# Mutating a nanobody against a TfoX/Sxy family protein

The target is a TfoX/Sxy family protein from Pseudomonadota, or possibly one domain of it.

Target sequence: MRSALASRKGIVEKKMFGGYCWMLNGNMLCGVEVGRFMFRVGPTLEPAALARPGASPMDITGRPMRGFVWVSAPNALGADLDRWIDLASEYVGALPSK

Starting nanobody, numbered sequentially along the chain: EVQLVESGGGLVQTGGSLRLSCTASGSISSLDSMGWYRQVPGTQYELVAGIHSDGDTKYEDSVKGRFTISRDNAKNTLYLQMNSLKPEDTGMYYCAGVNLSTFDFSWGQGTQVTVSS

Backbone model:
């Protein structure tokens, strides 16, 4: 994840629980924990994202995190990782900076 | 941005009790949903308990009847009362909250809970 984001502007890494997340212009873009990645793809693209291999819905406290998906680590390696980052960047990059 | 800081962790014997606190740098009224998560190093974190702005609560099945989540908006603090602790409850406990309209997500750095047998 870290090297896949190295060339992108506006990225800030933060420690999140026992893993990391990356903010794009102050908005959460993606994250990593043991065995899976999180991507913020937005509510419009979420249904298509969930149809991809290894994707599942993300919730917090039992309430849905609309526009967020988990992707199992084997399904987000190599070129798949770059595709997921691009998808999330399209949505998050259009959000107002914080 | 709301910053969250956990406290109250420690070493306790099986059957003991601990009360975790999560204090915010600003008003927690903007956080529609808050919760406690736990993680054993090398594993995925899991929801322990959640509380919503409407007062609704949710508990992981393994903690029901033993743990109680509460929030005090006047003190900007989230609590987790943990009773009848078991070694399986050992882990790093994190406080988190989200504004479900903006998806601004806040989280703490964690407090260690260790339950000895």
């Amino acid at each position: 994840m870290r090297s896949a984001l190295a060339s992108r502007k506006g990225i800030v890494e933060k420690k999140m629980f026992g893993g990391y997340c990356w903010m794009l212009n102050g908005n959460m873009l993606c994250g990593v924990e043991v065995g899976r990645f999180m991507f913020r793809v937005g509510p419009t693209l979420e249904p298509a994202a969930l149809a991809r291999p290894g994707a599942s819905p993300m919730d917090i406290t039992g309430r849905p995190m609309r526009g967020f998906v988990w992707v199992s680590a084997p399904n987000a390696l190599g070129a798949d990782l770059d595709r997921w980052i691009d998808l999330a960047s399209e949505y998050v990059g259009a959000l107002p900076s914080k | 941005e709301v910053q969250l800081v956990e406290s109250g962790g420690g070493l306790v014997q099986t059957g003991g009790s601990l009360r975790l606190s999560c204090t915010a740098s600003g008003s927690i009224s903007s956080l529609d949903s808050m919760g406690w998560y736990r993680q054993v190093p090398g594993t995925q974190y899991e929801l322990v308990a959640g509380i919503h702005s409407d007062g609704d609560t949710k508990y992981e099945d393994s903690v029901k009847g033993r743990f109680t989540i509460s929030r005090d908006n006047a003190k900007n603090t989230l609590y987790l009362q943990m009773n009848s602790l078991k070694p399986e409850d050992t882990g790093m406990y994190y406080c988190a909250g989200v504004n479900l309209s903006t998806f601004d997500f806040s989280w703490g750095q964690g407090t260690q809970v260790t339950v000895s047998s």

All structures here are computer models of the target–binder complex, and all binding outcomes are predictions drawn from them, not measurements.

## Round 1: H52D/V98L/D104Q/F105I

In the binder's CDR2, H52 hydrogen-bonded to target T61 and R63. In CDR3, V98 lay against target I60 and M65, D104 formed a salt bridge with K98, and F105 touched M16, M28 and I60.

Changing all four gave a large predicted loss. The variant could not be placed reliably, so its contacts were unknown. Giving up a charge pair and an aromatic ring together may have been too costly. The starting design remained the incumbent.

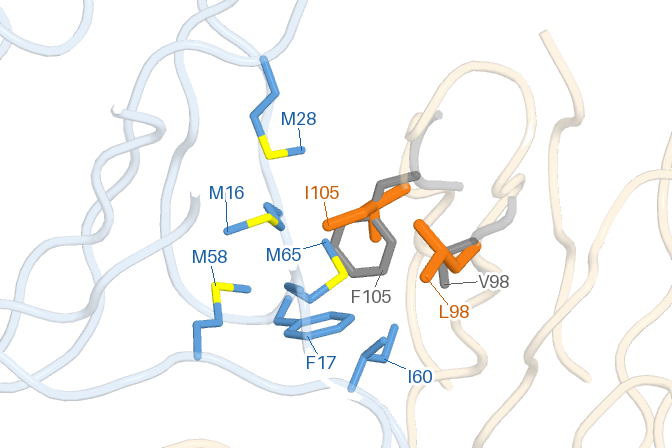
F105I and V98L, overlaid on the earlier pose, with old side chains in gray, new ones in orange and target residues, including M16, M28 and I60, in blue. Each close-up shows one of several predicted models, with close polar atoms joined by dashes; the description keeps to bonds found in a majority of the models.

## Round 2: F103L/F105Y

Both mutations replaced CDR3 phenylalanines. F103 rested on target M65, R66 and F68, and F105 on M16, M28 and I60.

The pair was predicted to diminish binding sharply, and no dependable pose emerged. Leucine offers less surface than phenylalanine, while tyrosine adds a hydroxyl that needs a partner. Either could have suited this methionine-rich surface poorly.

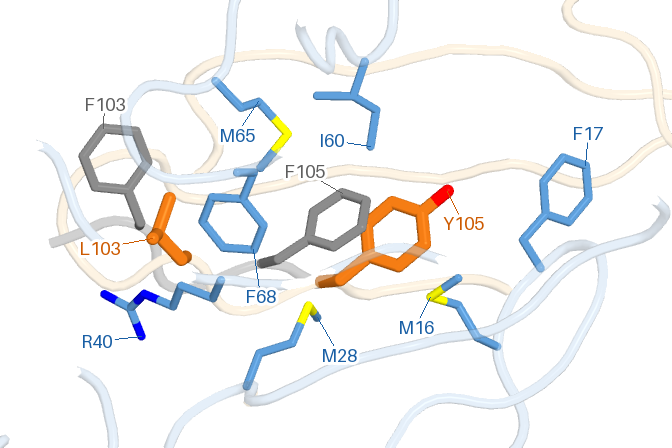
F105Y and F103L near target M16, M28, I60, M65 and F68.

## Round 3: K58R/N99K

Binder K58, in CDR2, touched target G62, whereas N99, in CDR3, had no consistent contact.

The variant was a poorer predicted binder than the incumbent. Its placement was uncertain, and the old contacts did not explain the loss.

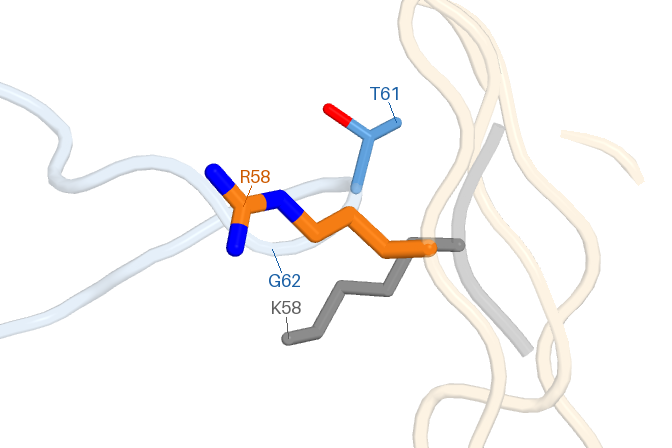
K58R beside target T61 and G62.

## Round 4: G35D/V98T/F103H/F105L

G35, in CDR1, only grazed target T61. Binder V98, F103 and F105 together covered a hydrophobic patch that included target M16, M28, I60, M65 and F68.

A large predicted loss followed, with no trustworthy pose. Threonine and histidine are more polar than the residues they replaced, and leucine is smaller, so CDR3 may have covered the patch less well. Aspartate also put a charge where there had been no side chain.

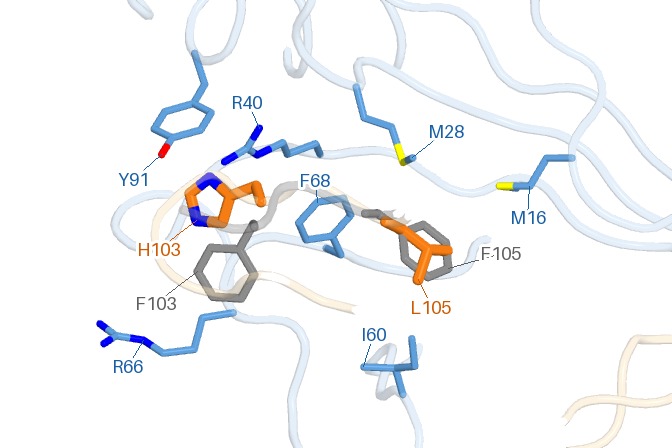
F103H and F105L, overlaid on the earlier pose, near target M16, M28, I60 and F68.

## Round 5: S33A/F105W

S33, in CDR1, hydrogen-bonded to target T61. Binder F105 sat against target M16, M28 and I60.

These mutations were predicted to boost binding greatly, and the variant became the incumbent. A33 traded the hydrogen bond for a nonpolar contact with T61, while W105 met target M16, F17 and I60.

The pose also shifted. Binder L100 gained contact with target I60, Y45 with G18, and D56 packed closer to R63. Binder Y37 lost its contacts with I60 and the T61 backbone, and Q44 lost E33. Tryptophan's broad ring plausibly fitted the hydrophobic surface better, but its contribution could not be separated from that of S33A.

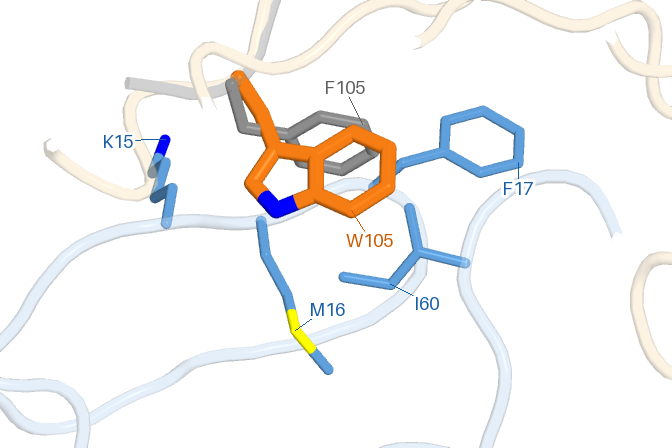
F105W near target M16, F17 and I60, with the old binder overlaid on the new pose.

## Round 6: L100V/D104E

In the new incumbent's CDR3, L100 touched target I60, and D104 now formed its salt bridge with target K14.

Although both changes were conservative, the variant was a much poorer predicted binder and had no reliable pose. Valine may have been too short to reach I60. Glutamate kept the negative charge, and its role was unclear.

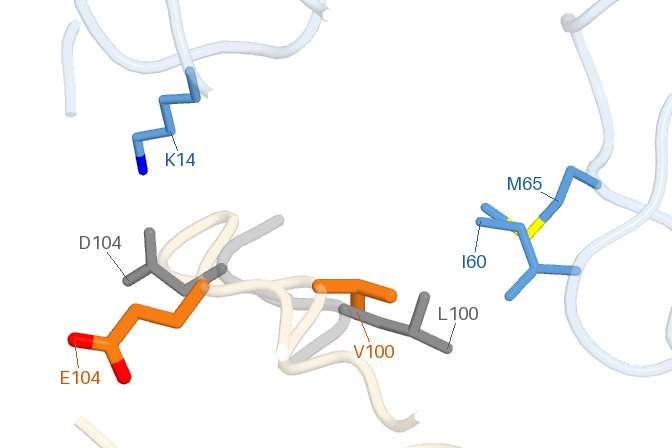
L100V and D104E, overlaid on the earlier pose, near target K14, I60 and M65.

## Round 7: G50S/D54Y/K58R/F103Y

In CDR2, G50 brushed target T61, D54 paired with R63, and K58 touched G62. Binder F103 now nestled among target M23, M28, I60 and M65.

The result was a large predicted loss. In a shifted pose, S50 and R58 hydrogen-bonded to the backbones of target T61 and G62, respectively. However, Y54 made no lasting contact, and R58 brought its positive charge close to target R63. Y103 lay against M65, R66 and F68, having left M23, M28 and I60.

Binder Y37 and Q44 regained contacts, while Y45, L100 and S101 lost some. The new hydrogen bonds apparently could not offset a broken salt bridge, charge repulsion and a displaced ring.

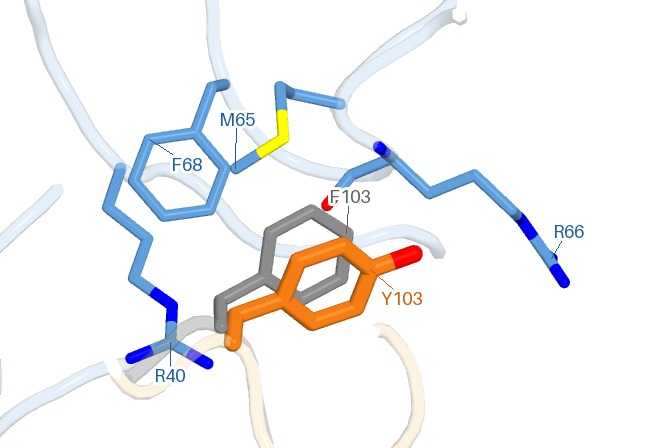
F103Y near target M65, R66 and F68, with the old binder overlaid on the new pose.

## Round 8: M34Q/T102W

M34, in CDR1, had only a marginal contact with target T61. T102, in CDR3, hydrogen-bonded through its backbone to target K14.

The mutations were predicted to diminish binding greatly, leaving the pose unresolved. The old contacts offered no explanation. Position 34 usually points into a nanobody's core, so a polar glutamine might have unsettled the fold.

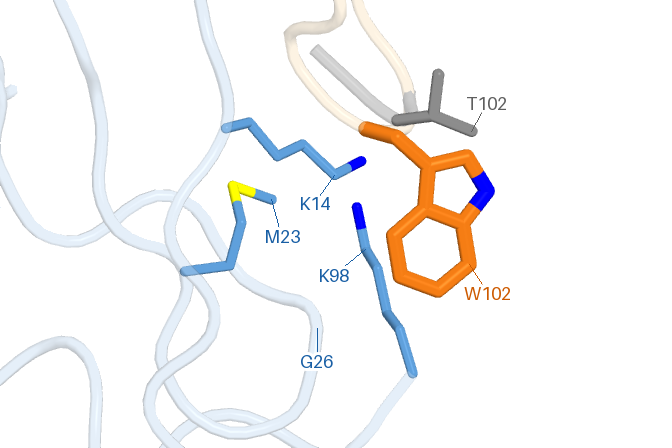
T102W, overlaid on the earlier pose, near target K14, M23 and K98.

## Round 9: A96L/T102V

At the base of CDR3, A96 lay against target F17. Binder T102 made its backbone hydrogen bond to target K14.

This variant was a far poorer predicted binder and could not be positioned with confidence. Binder Y37, Y45, Y94 and W107 had flanked target F17 from the start, so leucine may have crowded an occupied space. A contribution from T102V could not be excluded.

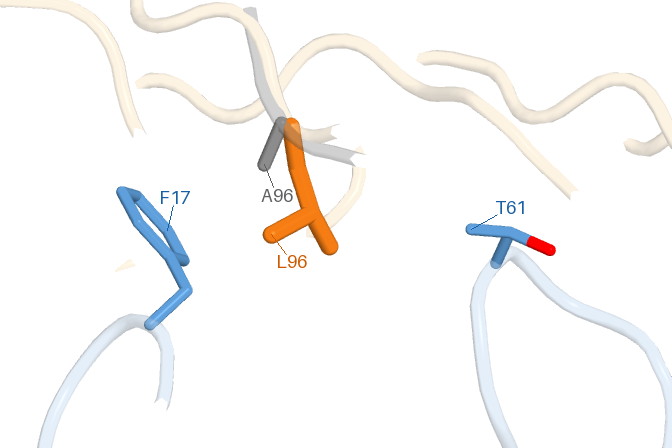
A96L, overlaid on the earlier pose, near target F17 and T61.

## Round 10: L100I/F103Q

Binder L100 contacted target I60, which F103 also touched along with M23, M28 and M65.

The pair brought a large predicted loss and no settled pose. Glutamine probably made a poor substitute for an aromatic ring among methionines, and isoleucine's branching near the backbone may also have altered the loop.

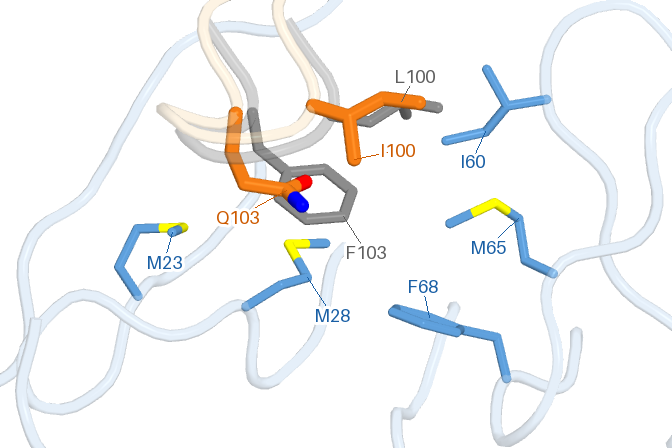
F103Q and L100I, overlaid on the earlier pose, near target M23, M28, I60 and M65.

## Round 11: K58P/T102W/F103W/D104E

Binder K58 touched target G62. In CDR3, the T102 backbone and the D104 side chain both engaged target K14, and F103 sat among M23, M28, I60 and M65.

The combination was a better predicted binder and became the incumbent. W103 spread across target M16, C21, M23, M28, M38, M65 and F68 and added a backbone hydrogen bond to K14. W102 kept its own backbone bond and leaned on target K98. P58 still touched G62, while E104 gave up the salt bridge and only skimmed K14.

Binder Y37, Q44 and H52 gained hydrogen bonds to target I60, R36 and T61, respectively. L47 lost contact with T61, D56 packed less against R63, and L100 left I60.

Fuller coverage of the hydrophobic patch was a plausible reason, as was removing a positive charge near R63, but no mutation was isolated. T102W and D104E had each appeared in a losing variant, so their effects either depended on context or were outweighed by their companions.

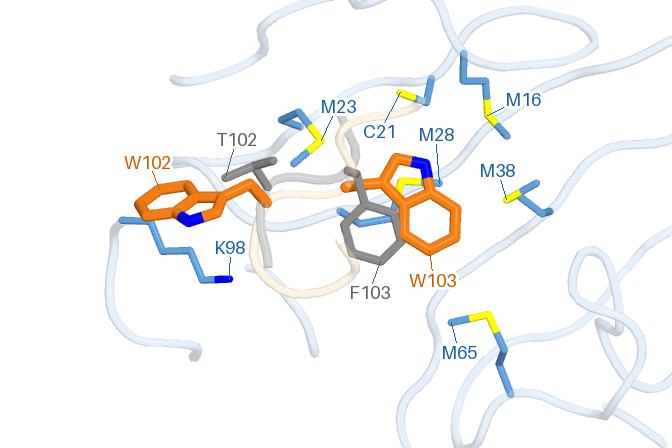
F103W and T102W among target M16, C21, M23, M28, M38, M65 and K98.

## Round 12: H52Y/V98N/W103M/W105Y

Binder H52 hydrogen-bonded to target T61 and R63, and V98 now only grazed T61. W103 covered the target's methionine cluster, while W105 touched M16, F17 and I60.

The set was predicted to diminish binding substantially, and modeling found no convincing pose. Shrinking both tryptophans probably left hydrophobic surface uncovered, and tyrosine may not have reproduced the bonds of H52.

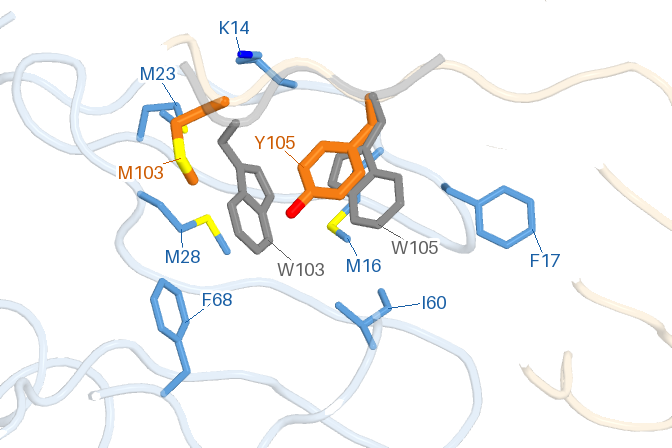
W103M and W105Y, overlaid on the earlier pose, near target M16, F17, M23, M28 and I60.

## Round 13: H52Q/D54Y/L100F/W103P

Binder H52 and D54 both held target R63. L100 now rested on target M65, which W103 also touched.

The predicted loss was large, and the binding mode uncertain. Proline lacks both a broad ring system and a backbone hydrogen-bond donor, so it could hardly have replaced W103. Losing the charge of D54 probably added to the cost.

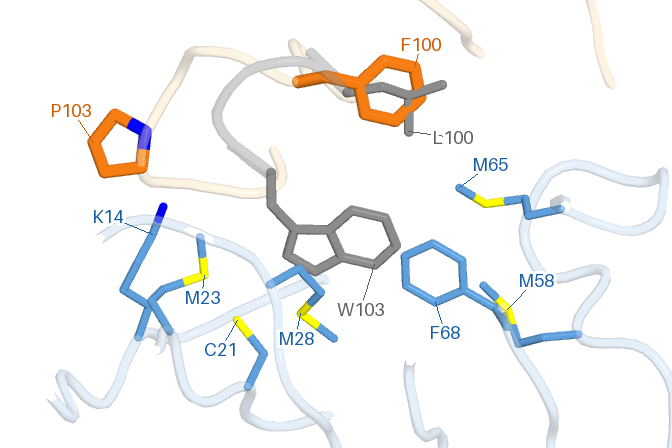
W103P and L100F, overlaid on the earlier pose, near target K14, M23, M28 and M65.

## Round 14: D54L/P58S

Both mutations fell in CDR2, where D54 formed a salt bridge with target R63 and P58 lay against G62.

The variant was a much poorer predicted binder, without a reliable pose. Leucine cannot pair with arginine's charge, which fitted the losses seen with D54Y. Serine may also have loosened a backbone that proline had restrained.

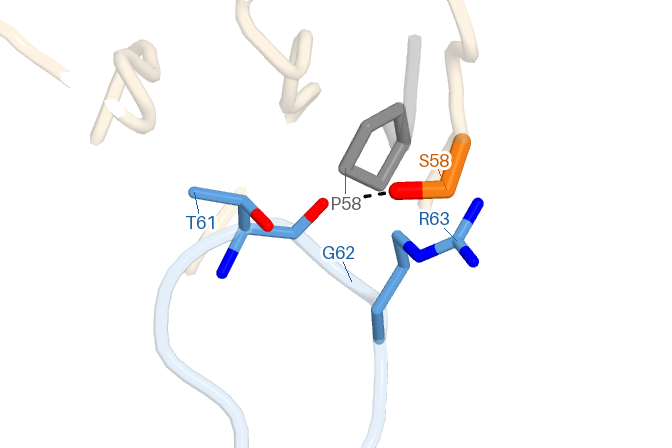
P58S beside target T61, G62 and R63.

## Round 15: D56E/E104K

D56, in CDR2, formed a salt bridge with target R63. Binder E104 sat at the edge of contact with target K14.

A large predicted loss resulted, and the pose could not be established. Lysine at 104 may have repelled K14, or the longer glutamate at 56 may have spoiled the geometry of the salt bridge.

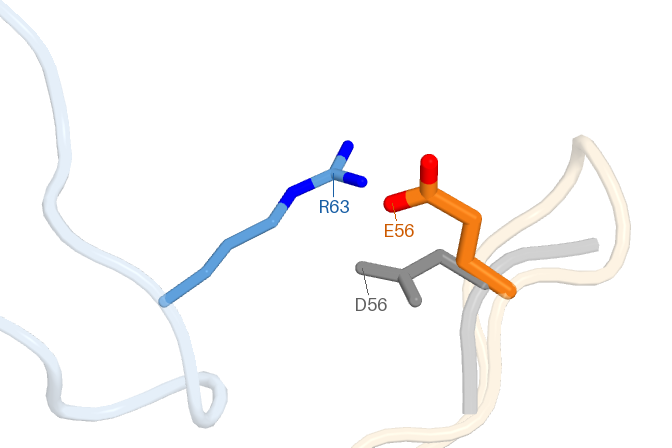
D56E, overlaid on the earlier pose, beside target R63.

## Round 16: A33S/A96Y/E104P/W105Y

Binder A33 touched target T61, A96 touched F17, and E104 brushed K14. W105 lay across M16, F17 and I60.

These changes were predicted to diminish binding sharply and yielded no dependable pose. Tyrosine at 96 may have crowded F17, as suspected for leucine. Tyrosine at 105 offered less surface than tryptophan, and proline could have bent CDR3 unfavorably.

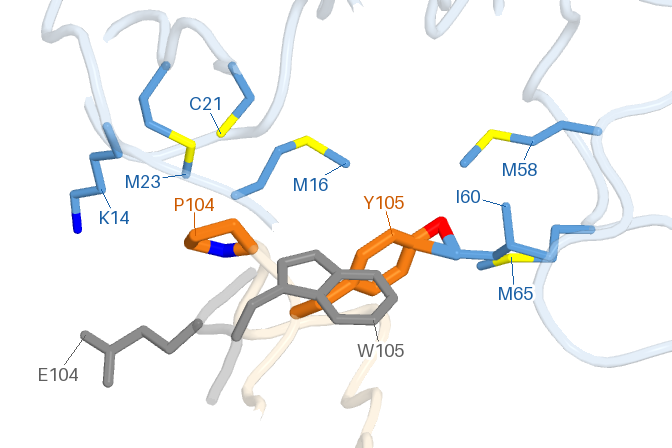
W105Y and E104P near target K14, M16, I60 and M65.

## Round 17: H52R/D54S/L100D/W105N

Binder H52 and D54 engaged target R63, L100 touched M65, and W105 met M16, F17 and I60.

The variant was a far poorer predicted binder, with an undetermined pose. Adding a positive charge and removing a negative one near R63 probably favored repulsion, while aspartate and asparagine likely suited the hydrophobic surface poorly.

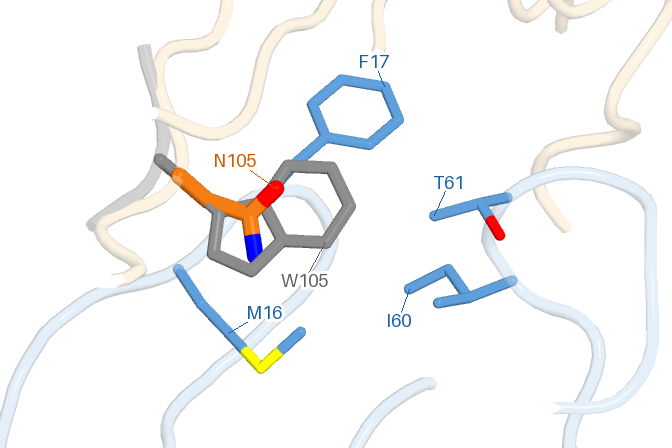
W105N, overlaid on the earlier pose, near target M16, F17, I60 and T61.

## What the target wants from a binder

The best design came from round 11 and carried S33A/K58P/T102W/F103W/D104E/F105W. It had a confidently modeled interface and was a far better predicted binder than the starting nanobody.

Final sequence: EVQLVESGGGLVQTGGSLRLSCTASGSISSLDAMGWYRQVPGTQYELVAGIHSDGDTPYEDSVKGRFTISRDNAKNTLYLQMNSLKPEDTGMYYCAGVNLSWWEWSWGQGTQVTVSS

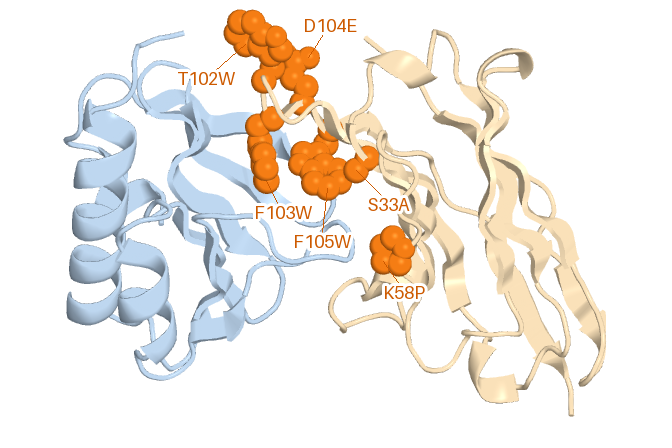
The final complex, with the target in pale blue, the binder in pale orange and side chains that differ from the start as orange spheres.

The predictions favored large aromatic side chains in CDR3. Binder W103 covered the methionine-rich patch around target M23, M28 and M65, and W105 met M16, F17 and I60. Nearby, L100 touched M65, while the backbone of binder residues 101–103 hydrogen-bonded to target K98 and K14. Target F17 was surrounded by framework Y37, Y45, Y94 and W107, with a small alanine at binder position 96.

At the target's T61–R63 loop, the predictions favored H52 for hydrogen bonds and D54 and D56 for salt bridges, with compact A33 and P58 alongside.

The models disfavored smaller or more polar residues at 103 and 105, bulk at 96, loss of the acid at 54, and added positive charge near target R63 or K14. Because every round combined mutations, these preferences were inferred from patterns, and none was established for a single position alone.